Student: The target is a DUF222 domain-containing protein from Rhodobacterales, or possibly one domain of it: MAMHAPITTPPLSGTCPESFFRDADALDAIIDQLHEAIDAEALVGDQFFDIALSDLAHKAAYAWETCETATLRFLARPHLGDAHVLAAEHVLDVLQDRGLDHDRLRTAPVSLMRAACRSAARVDLESLVLTRQLSHLSSLLSVIIEDSETAADPDPETVFDPGAPSHG

The starting design is a 65-residue minibinder: MSESIKELLYEVMEEMLEKAREMKKDGNKEFIEISREFYENGKKRPGTLSERAREILKEFEELIK

Predicted structure:
């Protein structure tokens, strides 16, 4: 979305408290699903090569697909506030490209953190809820990007020991 | 009544501070802009901030030095 003053009819977005909190609840559900996807992916990376690995890989793929589907549905909601649109667009961008262009994707956590700072300048309930969501998503997207980058460029020494993940 | 909002504010401020510190540790220079904006906005309300909030704002100030 453009960062300029709208000339359209106010109040189109973020003006109804009930609508804001319903949208915030939907975004919180996406945050929870991102946590589940990160956890499911971590289990795939920590497991031995055995029969259970196929089930874990399917669970991780389902969790990522669920995140992407939920984010697309969220973006289709009417009258989303600009910060919620920004957040969901960054989530979708990272979900769709997380295996490819890590340098480009790193702007998303920074953008979300800047938006969180601007939201925190207001001391009201909506703005504080939003600040927490944006900061939380910034952290989650950083983890997703870092995990994807590590998988793409593993430590050469660990590549020679694929069958012993349980040694601490 | 506003006590629950104040507690949420403190939690959010501490989370933002920790994030800014992480960005600095990782060499991400944008932590300066984030910390400065948060600090400057907090300064506009000096008479309404608690001691806890003022302490957190001092931490942001230290990050931008």
């Amino acid at each position: 979305m453009a960062m300029h003053a709208p000339i359209t009819t106010p109040p189109l977005s973020g003006t109804c408290p009930e609508s804001f909190f319903r949208d915030a609840d939907a975004l919180d559900a996406i945050i929870d699903q991102l946590h589940e996807a990160i956890d499911a992916e971590a289990l795939v990376g920590d497991q031995f090569f055995d029969i259970a690995l196929s089930d874990l890989a399917h669970k991780a793929a389902y969790a990522w697909e669920t995140c992407e589907t939920a984010t697309l549905r969220f973006l289709a909601r009417p009258h989303l506030g600009d910060a919620h649109v920004l957040a969901a667009e960054h989530v979708l961008d990272v979900l769709q490209d997380r295996g490819l262009d890590h340098d480009r994707l790193r702007t998303a956590p920074v953008s979300l953190m800047r938006a969180a700072c601007r939201s925190a300048a207001r001391v009201d309930l909506e703005s504080l809820v939003l600040t927490r969501q944006l900061s939380h998503l910034s952290s989650l997207l950083s983890v997703i990007i870092e995990d994807s980058e590590t998988a793409a460029d593993p430590d050469p020494e660990t590549v020679f020991d694929p069958g012993a993940p349980s040694h601490g | 009544m506003s006590e629950s909002i104040k507690e949420l504010l403190y939690e959010v401020m501490e989370e933002m501070l920790e994030k800014a510190r992480e960005m600095k540790k990782d060499g991400n220079k944008e932590f300066i802009e984030i910390s400065r904006e948060f600090y400057e906005n907090g300064k506009k309300r000096p008479g309404t901030l608690s001691e806890r909030a003022r302490e957190i704002l001092k931490e942001f100030e230290e990050l931008i030095k």

What is the site like?

Tutor: It is mostly helical. The target offers nonpolar surface at V110, M113, A116, C117, A120, A121, V123, L125, L128 and V129, alongside the charged R114 and R132 and polar residues such as T131, S135 and S139. Every residue numbered above 100 here is the target's, and the rest are the binder's. All structures and outcomes are computed predictions of interface quality, with no measurements behind them.

Student: What happens with I to L at position 5?

Tutor: This mutant scores above the starting design and becomes the parent, the best design so far, on which new substitutions are made. The starting design has no reliable placement on the target, whereas L5, in the first helix, rests against D124, L125 and L128. Leucine and isoleucine are the same size, so the gain probably comes from shape or from leucine's greater ease in a helix.

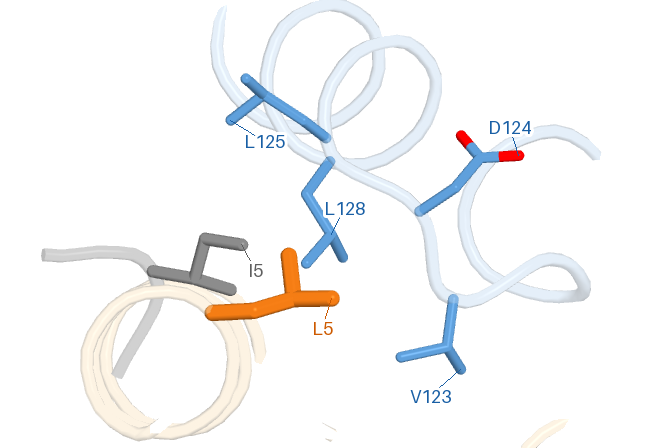
I to L at position 5 beside target V123, D124, L125 and L128, with the old side chain gray, the new one orange and target residues blue. Each close-up shows one of several predicted models, with close polar atoms joined by dashes; only those that persist from model to model count as bonds in the text.

Student: How about E to T at position 11, E to K at position 37 and F to M at position 38?

Tutor: That scores far below the parent, with no dependable pose. In the parent, E11 and E37 form salt bridges with R132 and R114 respectively, while F38, in the second helix, covers C117 and A120. Lysine near R114 could be repelled, but the three effects cannot be separated.

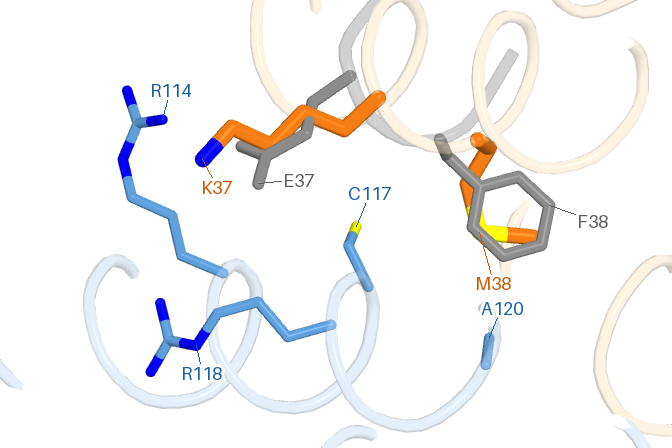
E to K at position 37 and F to M at position 38, overlaid on the parent's pose near target R114, C117, R118 and A120.

Student: And E to D at position 37 with R to M at position 45?

Tutor: Again the mutant scores far below the parent, and its placement is uncertain. The parent's loop residue R45 hydrogen-bonds to the backbone of A120 and touches A121 and V123. Methionine cannot donate that bond, and the shorter aspartate may struggle to reach R114. Either could contribute.

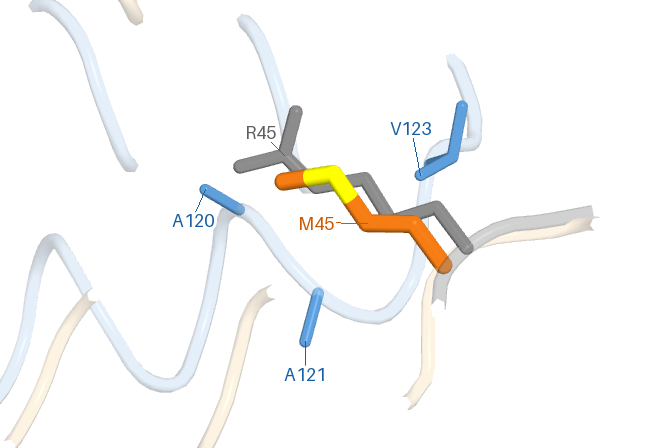
R to M at position 45, with target A120, A121 and V123.

Student: What about L to I at position 5 with E to Q at position 37?

Tutor: It scores below the parent and lacks a reliable pose. It gives up the leucine lying against L125 and L128, along with the charge that pairs with R114. The starting design also has I5 and no settled placement, so the reversal might be explanation enough.

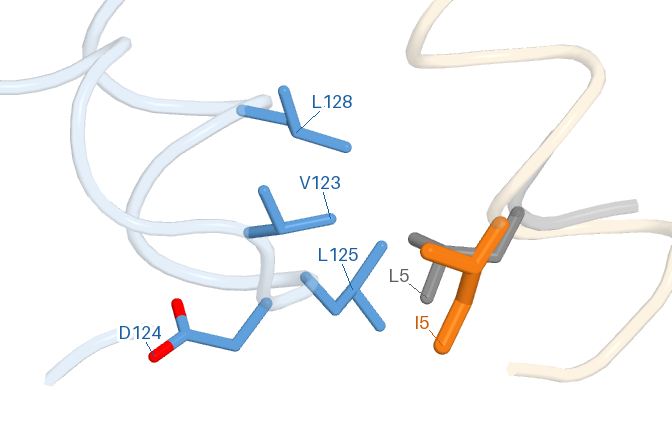
L to I at position 5, with target V123, D124, L125 and L128.

Student: What comes of L to F at position 8 and E to P at position 37?

Tutor: The pair scores far below the parent. L8 ordinarily meets L128, and E37 meets R114 and C117, but this mutant cannot be placed with confidence. Proline is the natural suspect because it disrupts helices as well as removing the charge, though this comparison does not isolate it.

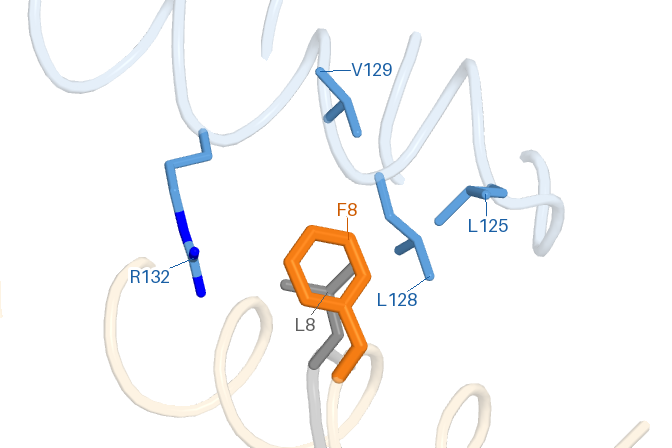
L to F at position 8, with target L125, L128, V129 and R132.

Student: Take E to D at position 15 and K to V at position 19. How do they fare?

Tutor: Together they score above the parent, and both carry forward. D15 keeps the first helix's salt bridge from this position to R132. V19 loses lysine's hydrogen bonds to S138 and S139, but stays against M113 and touches S135. Elsewhere, E22 gains a hydrogen bond to S139 and M23 reaches V110, while E37 loses its bridge to R114. A compact nonpolar residue may sit better beside M113, although the credit belongs to the pair.

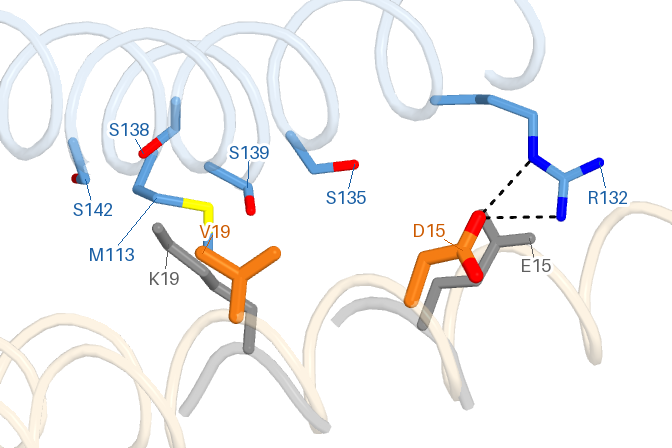
K to V at position 19 and E to D at position 15, with target residues including M113, R132, S135, S138 and S139.

Student: What does N to I at position 41 do?

Tutor: It scores far below the parent. N41, in the second helix, only grazes C117 and A121, whereas isoleucine sits firmly against both, and M23 gains contact with M113. These added contacts do not explain the drop.

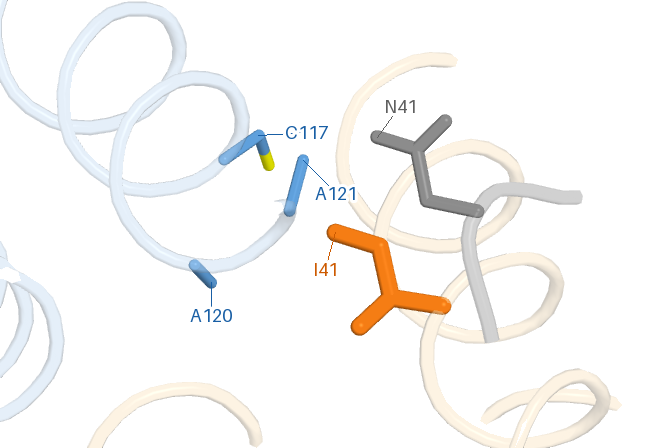
N to I at position 41, with target C117, A120 and A121.

Student: And F to Y at position 31?

Tutor: This one scores above the parent and replaces it. Neither ring makes a consistent contact with the target, so the interface offers no explanation. The added hydroxyl might suit this part of the binder's own second helix.

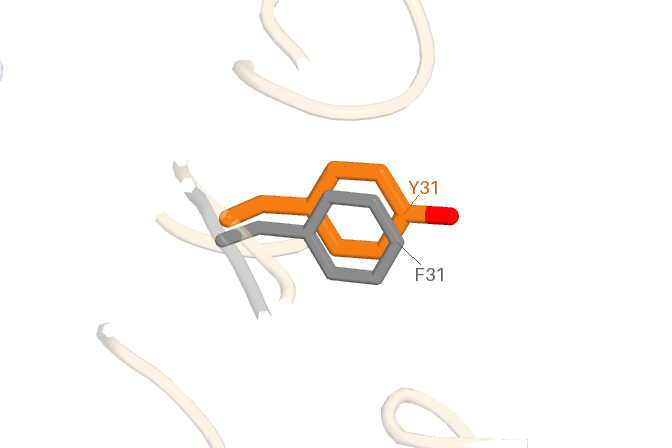
F to Y at position 31, with no target residue close enough to draw.

Student: How about D to S at position 15 with E to I at position 30?

Tutor: The mutant scores far below the parent and has no trustworthy pose. D15 pairs with R132, while E30, in the second helix, pairs with R114 and leans on V110. Removing an acidic partner from both arginines at once may be what costs it.

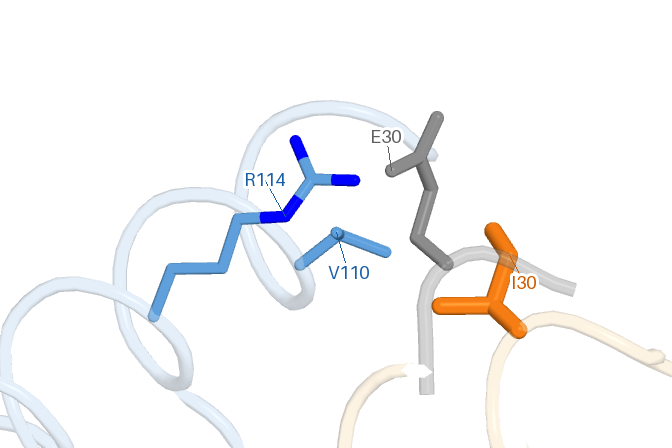
E to I at position 30, with target V110 and R114.

Student: What about L to F at position 8, M to T at position 16 and G to Y at position 42?

Tutor: That combination scores above the parent, so all three are kept. Where L8 touches only L128, F8 also reaches L125, V129 and R132. Y42 meets A120, where glycine has no steady contact. M16 lies against M113, A116, C117 and T131, but the smaller T16 only brushes the target, and F38 now extends to M113 and A116, perhaps using the vacated room. M23 also gains M113, while L5 loses D124 and L9 loses V123. This mutant alone cannot show which substitution helps.

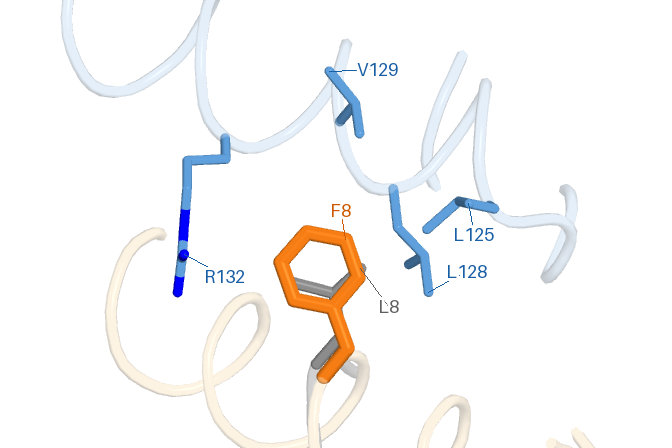
L to F at position 8, with target L125, L128, V129 and R132.

Student: What follows from D to N at position 15 and E to Q at position 22?

Tutor: It scores far below the parent, and its position on the target becomes uncertain. The parent's D15 bridges to R132, and E22 hydrogen-bonds to S139. Amides keep roughly the same shapes, so the lost charges or altered hydrogen bonding are plausible causes.

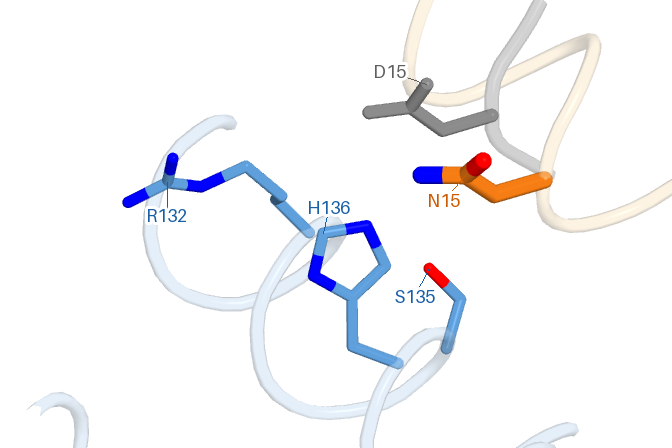
D to N at position 15, with target R132, S135 and H136.

Student: How does N to I at position 41 fare on this parent?

Tutor: Here it scores about level with the parent and is not kept. Isoleucine trades asparagine's hydrogen bond to the C117 backbone for packing across C117, A120 and A121. Y42 loses A120, L9 gains V123, and R45 shifts its backbone bonding from A120 and R122 to A121. Gains and losses may cancel. The same substitution can evidently fare quite differently in different parents.

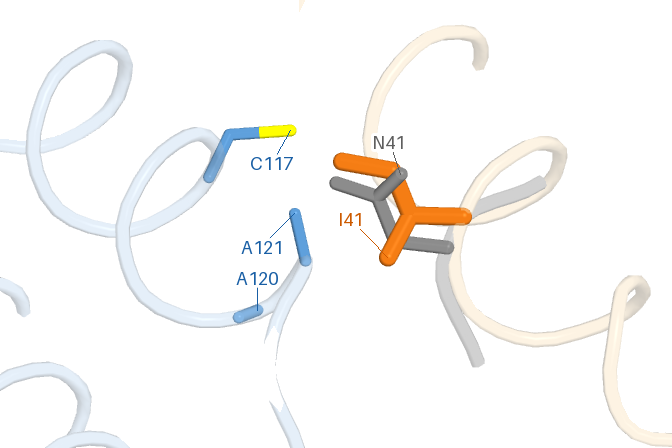
N to I at position 41, with target C117, A120 and A121.

Student: And if N to I at position 41 comes with S to A at position 35 and K to Q at position 65?

Tutor: The mutant scores about the same as the parent, which stays. Positions 35 and 65 have no lasting target contact before or after. I41 again gives up the backbone bond, resting on C117 and A120, while E37 loses C117 and Y42 loses A120. The packing seems merely redistributed.

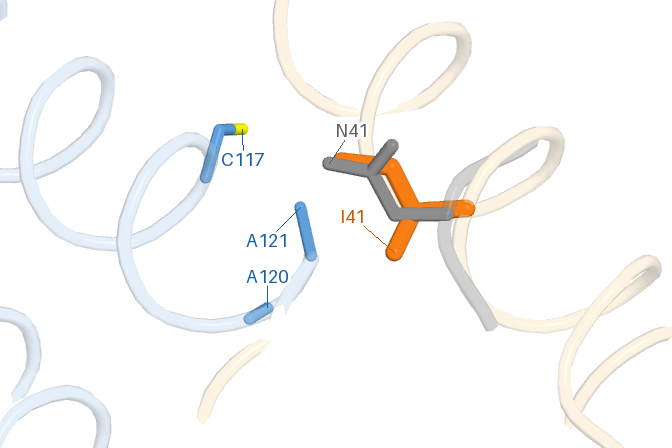
N to I at position 41, with target C117, A120 and A121.

Student: What about V to E at position 12, E to I at position 37 and N to I at position 41?

Tutor: Those score far below the parent. V12, in the first helix, nestles against L128, T131 and R132. Glutamate loses L128, while L5 comes away from L125 and L128, and F8 from L125. I37 keeps C117 but cannot form the bridge that E37 makes to R114 in this parent. I41 touches C117 and A120 and is tolerated alone here, so suspicion falls on the charge beside the leucines, the missing bridge, or both.

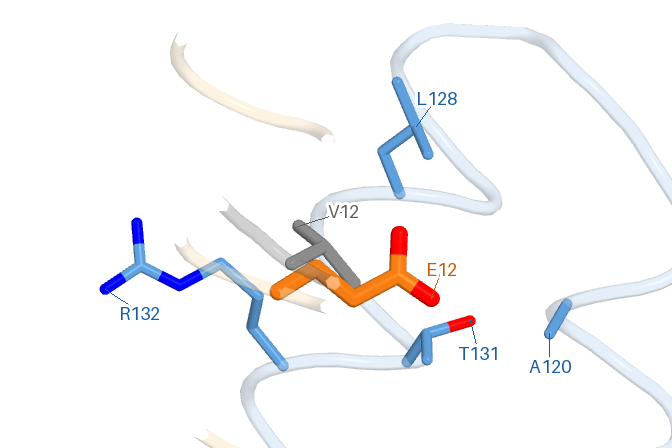
V to E at position 12, with target A120, L128, T131 and R132.

Student: How about D to G at position 15 with R to P at position 45?

Tutor: It scores on a par with the parent and is not adopted. Neither new residue holds a target contact, so the D15 bridge and R45's bonds to the A120 and R122 backbones disappear. E11 also loses R132, while L9 gains V123. The contacts do not explain this tolerance, but it cautions against blaming earlier drops on position 15 or 45 alone.

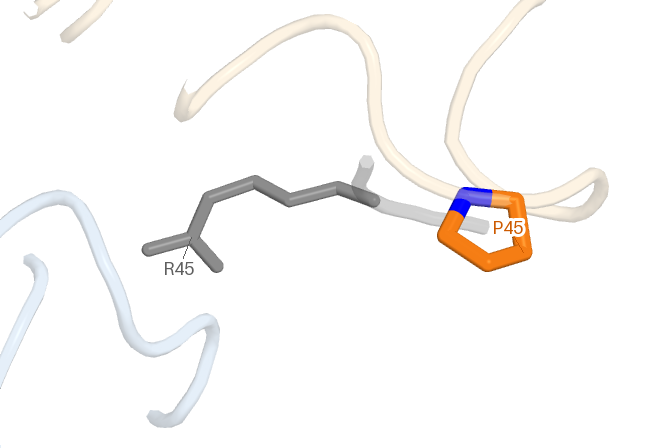
R to P at position 45, with the parent overlaid on the mutant's pose and no target residue close enough to draw.

Student: What does F to Y at position 38 do?

Tutor: That single hydroxyl leaves the mutant scoring far below the parent. Tyrosine keeps the ring's contacts with M113, A116, C117 and A120 and adds a hydrogen bond to the C117 backbone, while R45 loses its bond to R122. Burying a polar group in this nonpolar patch may cost more than the new bond returns.

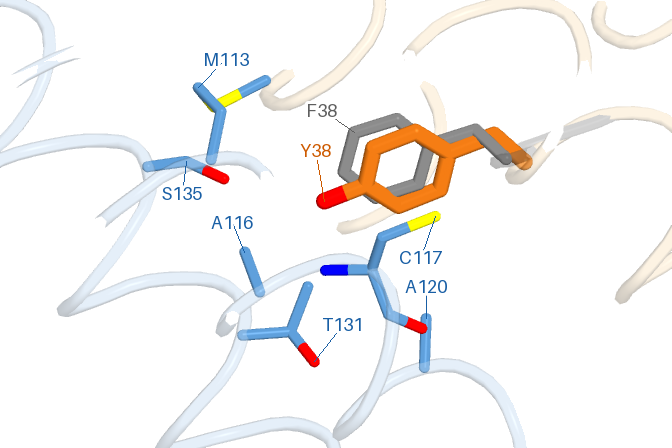
F to Y at position 38, with target M113, A116, C117, A120, T131 and S135.

Student: And L to F at position 5 with E to Y at position 11?

Tutor: This scores far below the parent, without a convincing pose. A ring may be too bulky where L5 fits against L125 and L128, and tyrosine cannot replace E11's salt bridge to R132. Their shares of the loss are unknown.

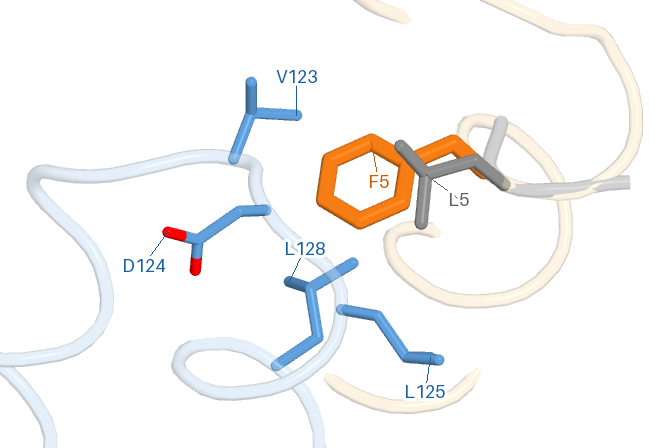
L to F at position 5, overlaid on the parent's pose near target V123, D124, L125 and L128.

Student: What happens with F to L at position 8?

Tutor: It scores roughly even with the parent, so F8 stays. Leucine retains only L128, giving up L125, V129 and R132. The ring's wider reach thus appears to add little, which suggests that the earlier three-substitution gain owes more to T16, Y42 or both.

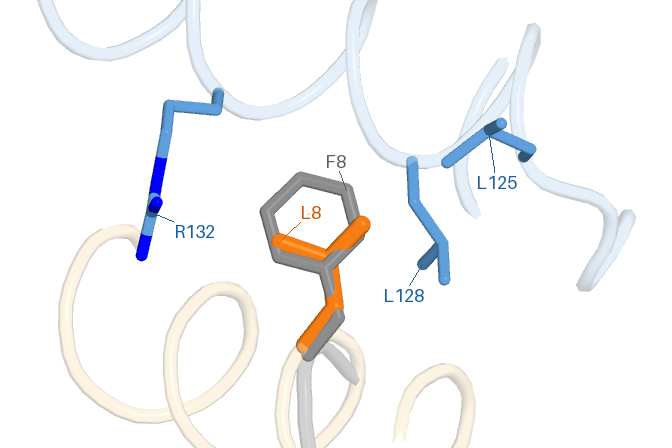
F to L at position 8, with the parent overlaid on the mutant's pose near target L125, L128 and R132.

Student: Which design is best overall?

Tutor: The current parent, carrying L5, F8, D15, T16, V19, Y31 and Y42. It scores far above the starting design and has a confidently predicted interface: MSESLKEFLYEVMEDTLEVAREMKKDGNKEYIEISREFYENYKKRPGTLSERAREILKEFEELIK

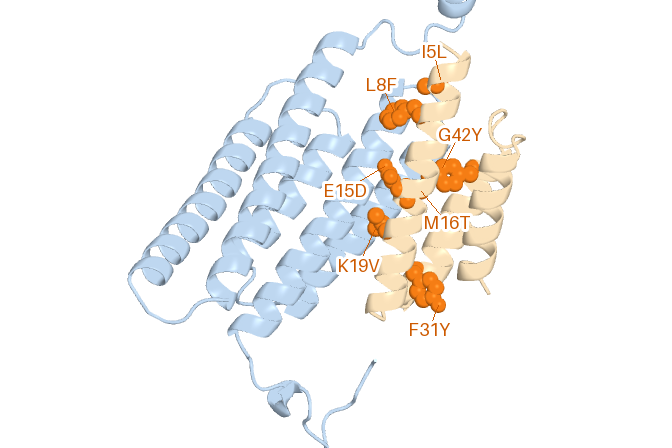
The whole final complex, with the target pale blue, the binder pale orange and side chains that differ from the start as orange spheres.

Student: So what does this target want from a binder?

Tutor: The predictions favor two helices covering its nonpolar surface. On the first, L5, F8, L9 and V12 gather around L128, with leucine preferred at position 5 and either leucine or phenylalanine acceptable at 8. V19, M23, I34 and F38 surround M113, and F38 and Y42 cover A120. Tyrosine is favored at position 31, although it makes no steady target contact.

Around that core, the predictions favor acidic side chains: E11 and D15 at R132, E30 and E37 at R114, and E22 at S139, though none is shown to be individually essential. N41 and R45 bond to the target's backbone but are replaceable in some settings.

The clearest thing to avoid is tyrosine at position 38, and isoleucine at 41 is neutral at best. With less certainty, because the substitutions come in groups, the predictions also argue against a ring at position 5, a charge at 12, replacing E37, or removing two interface acids at once.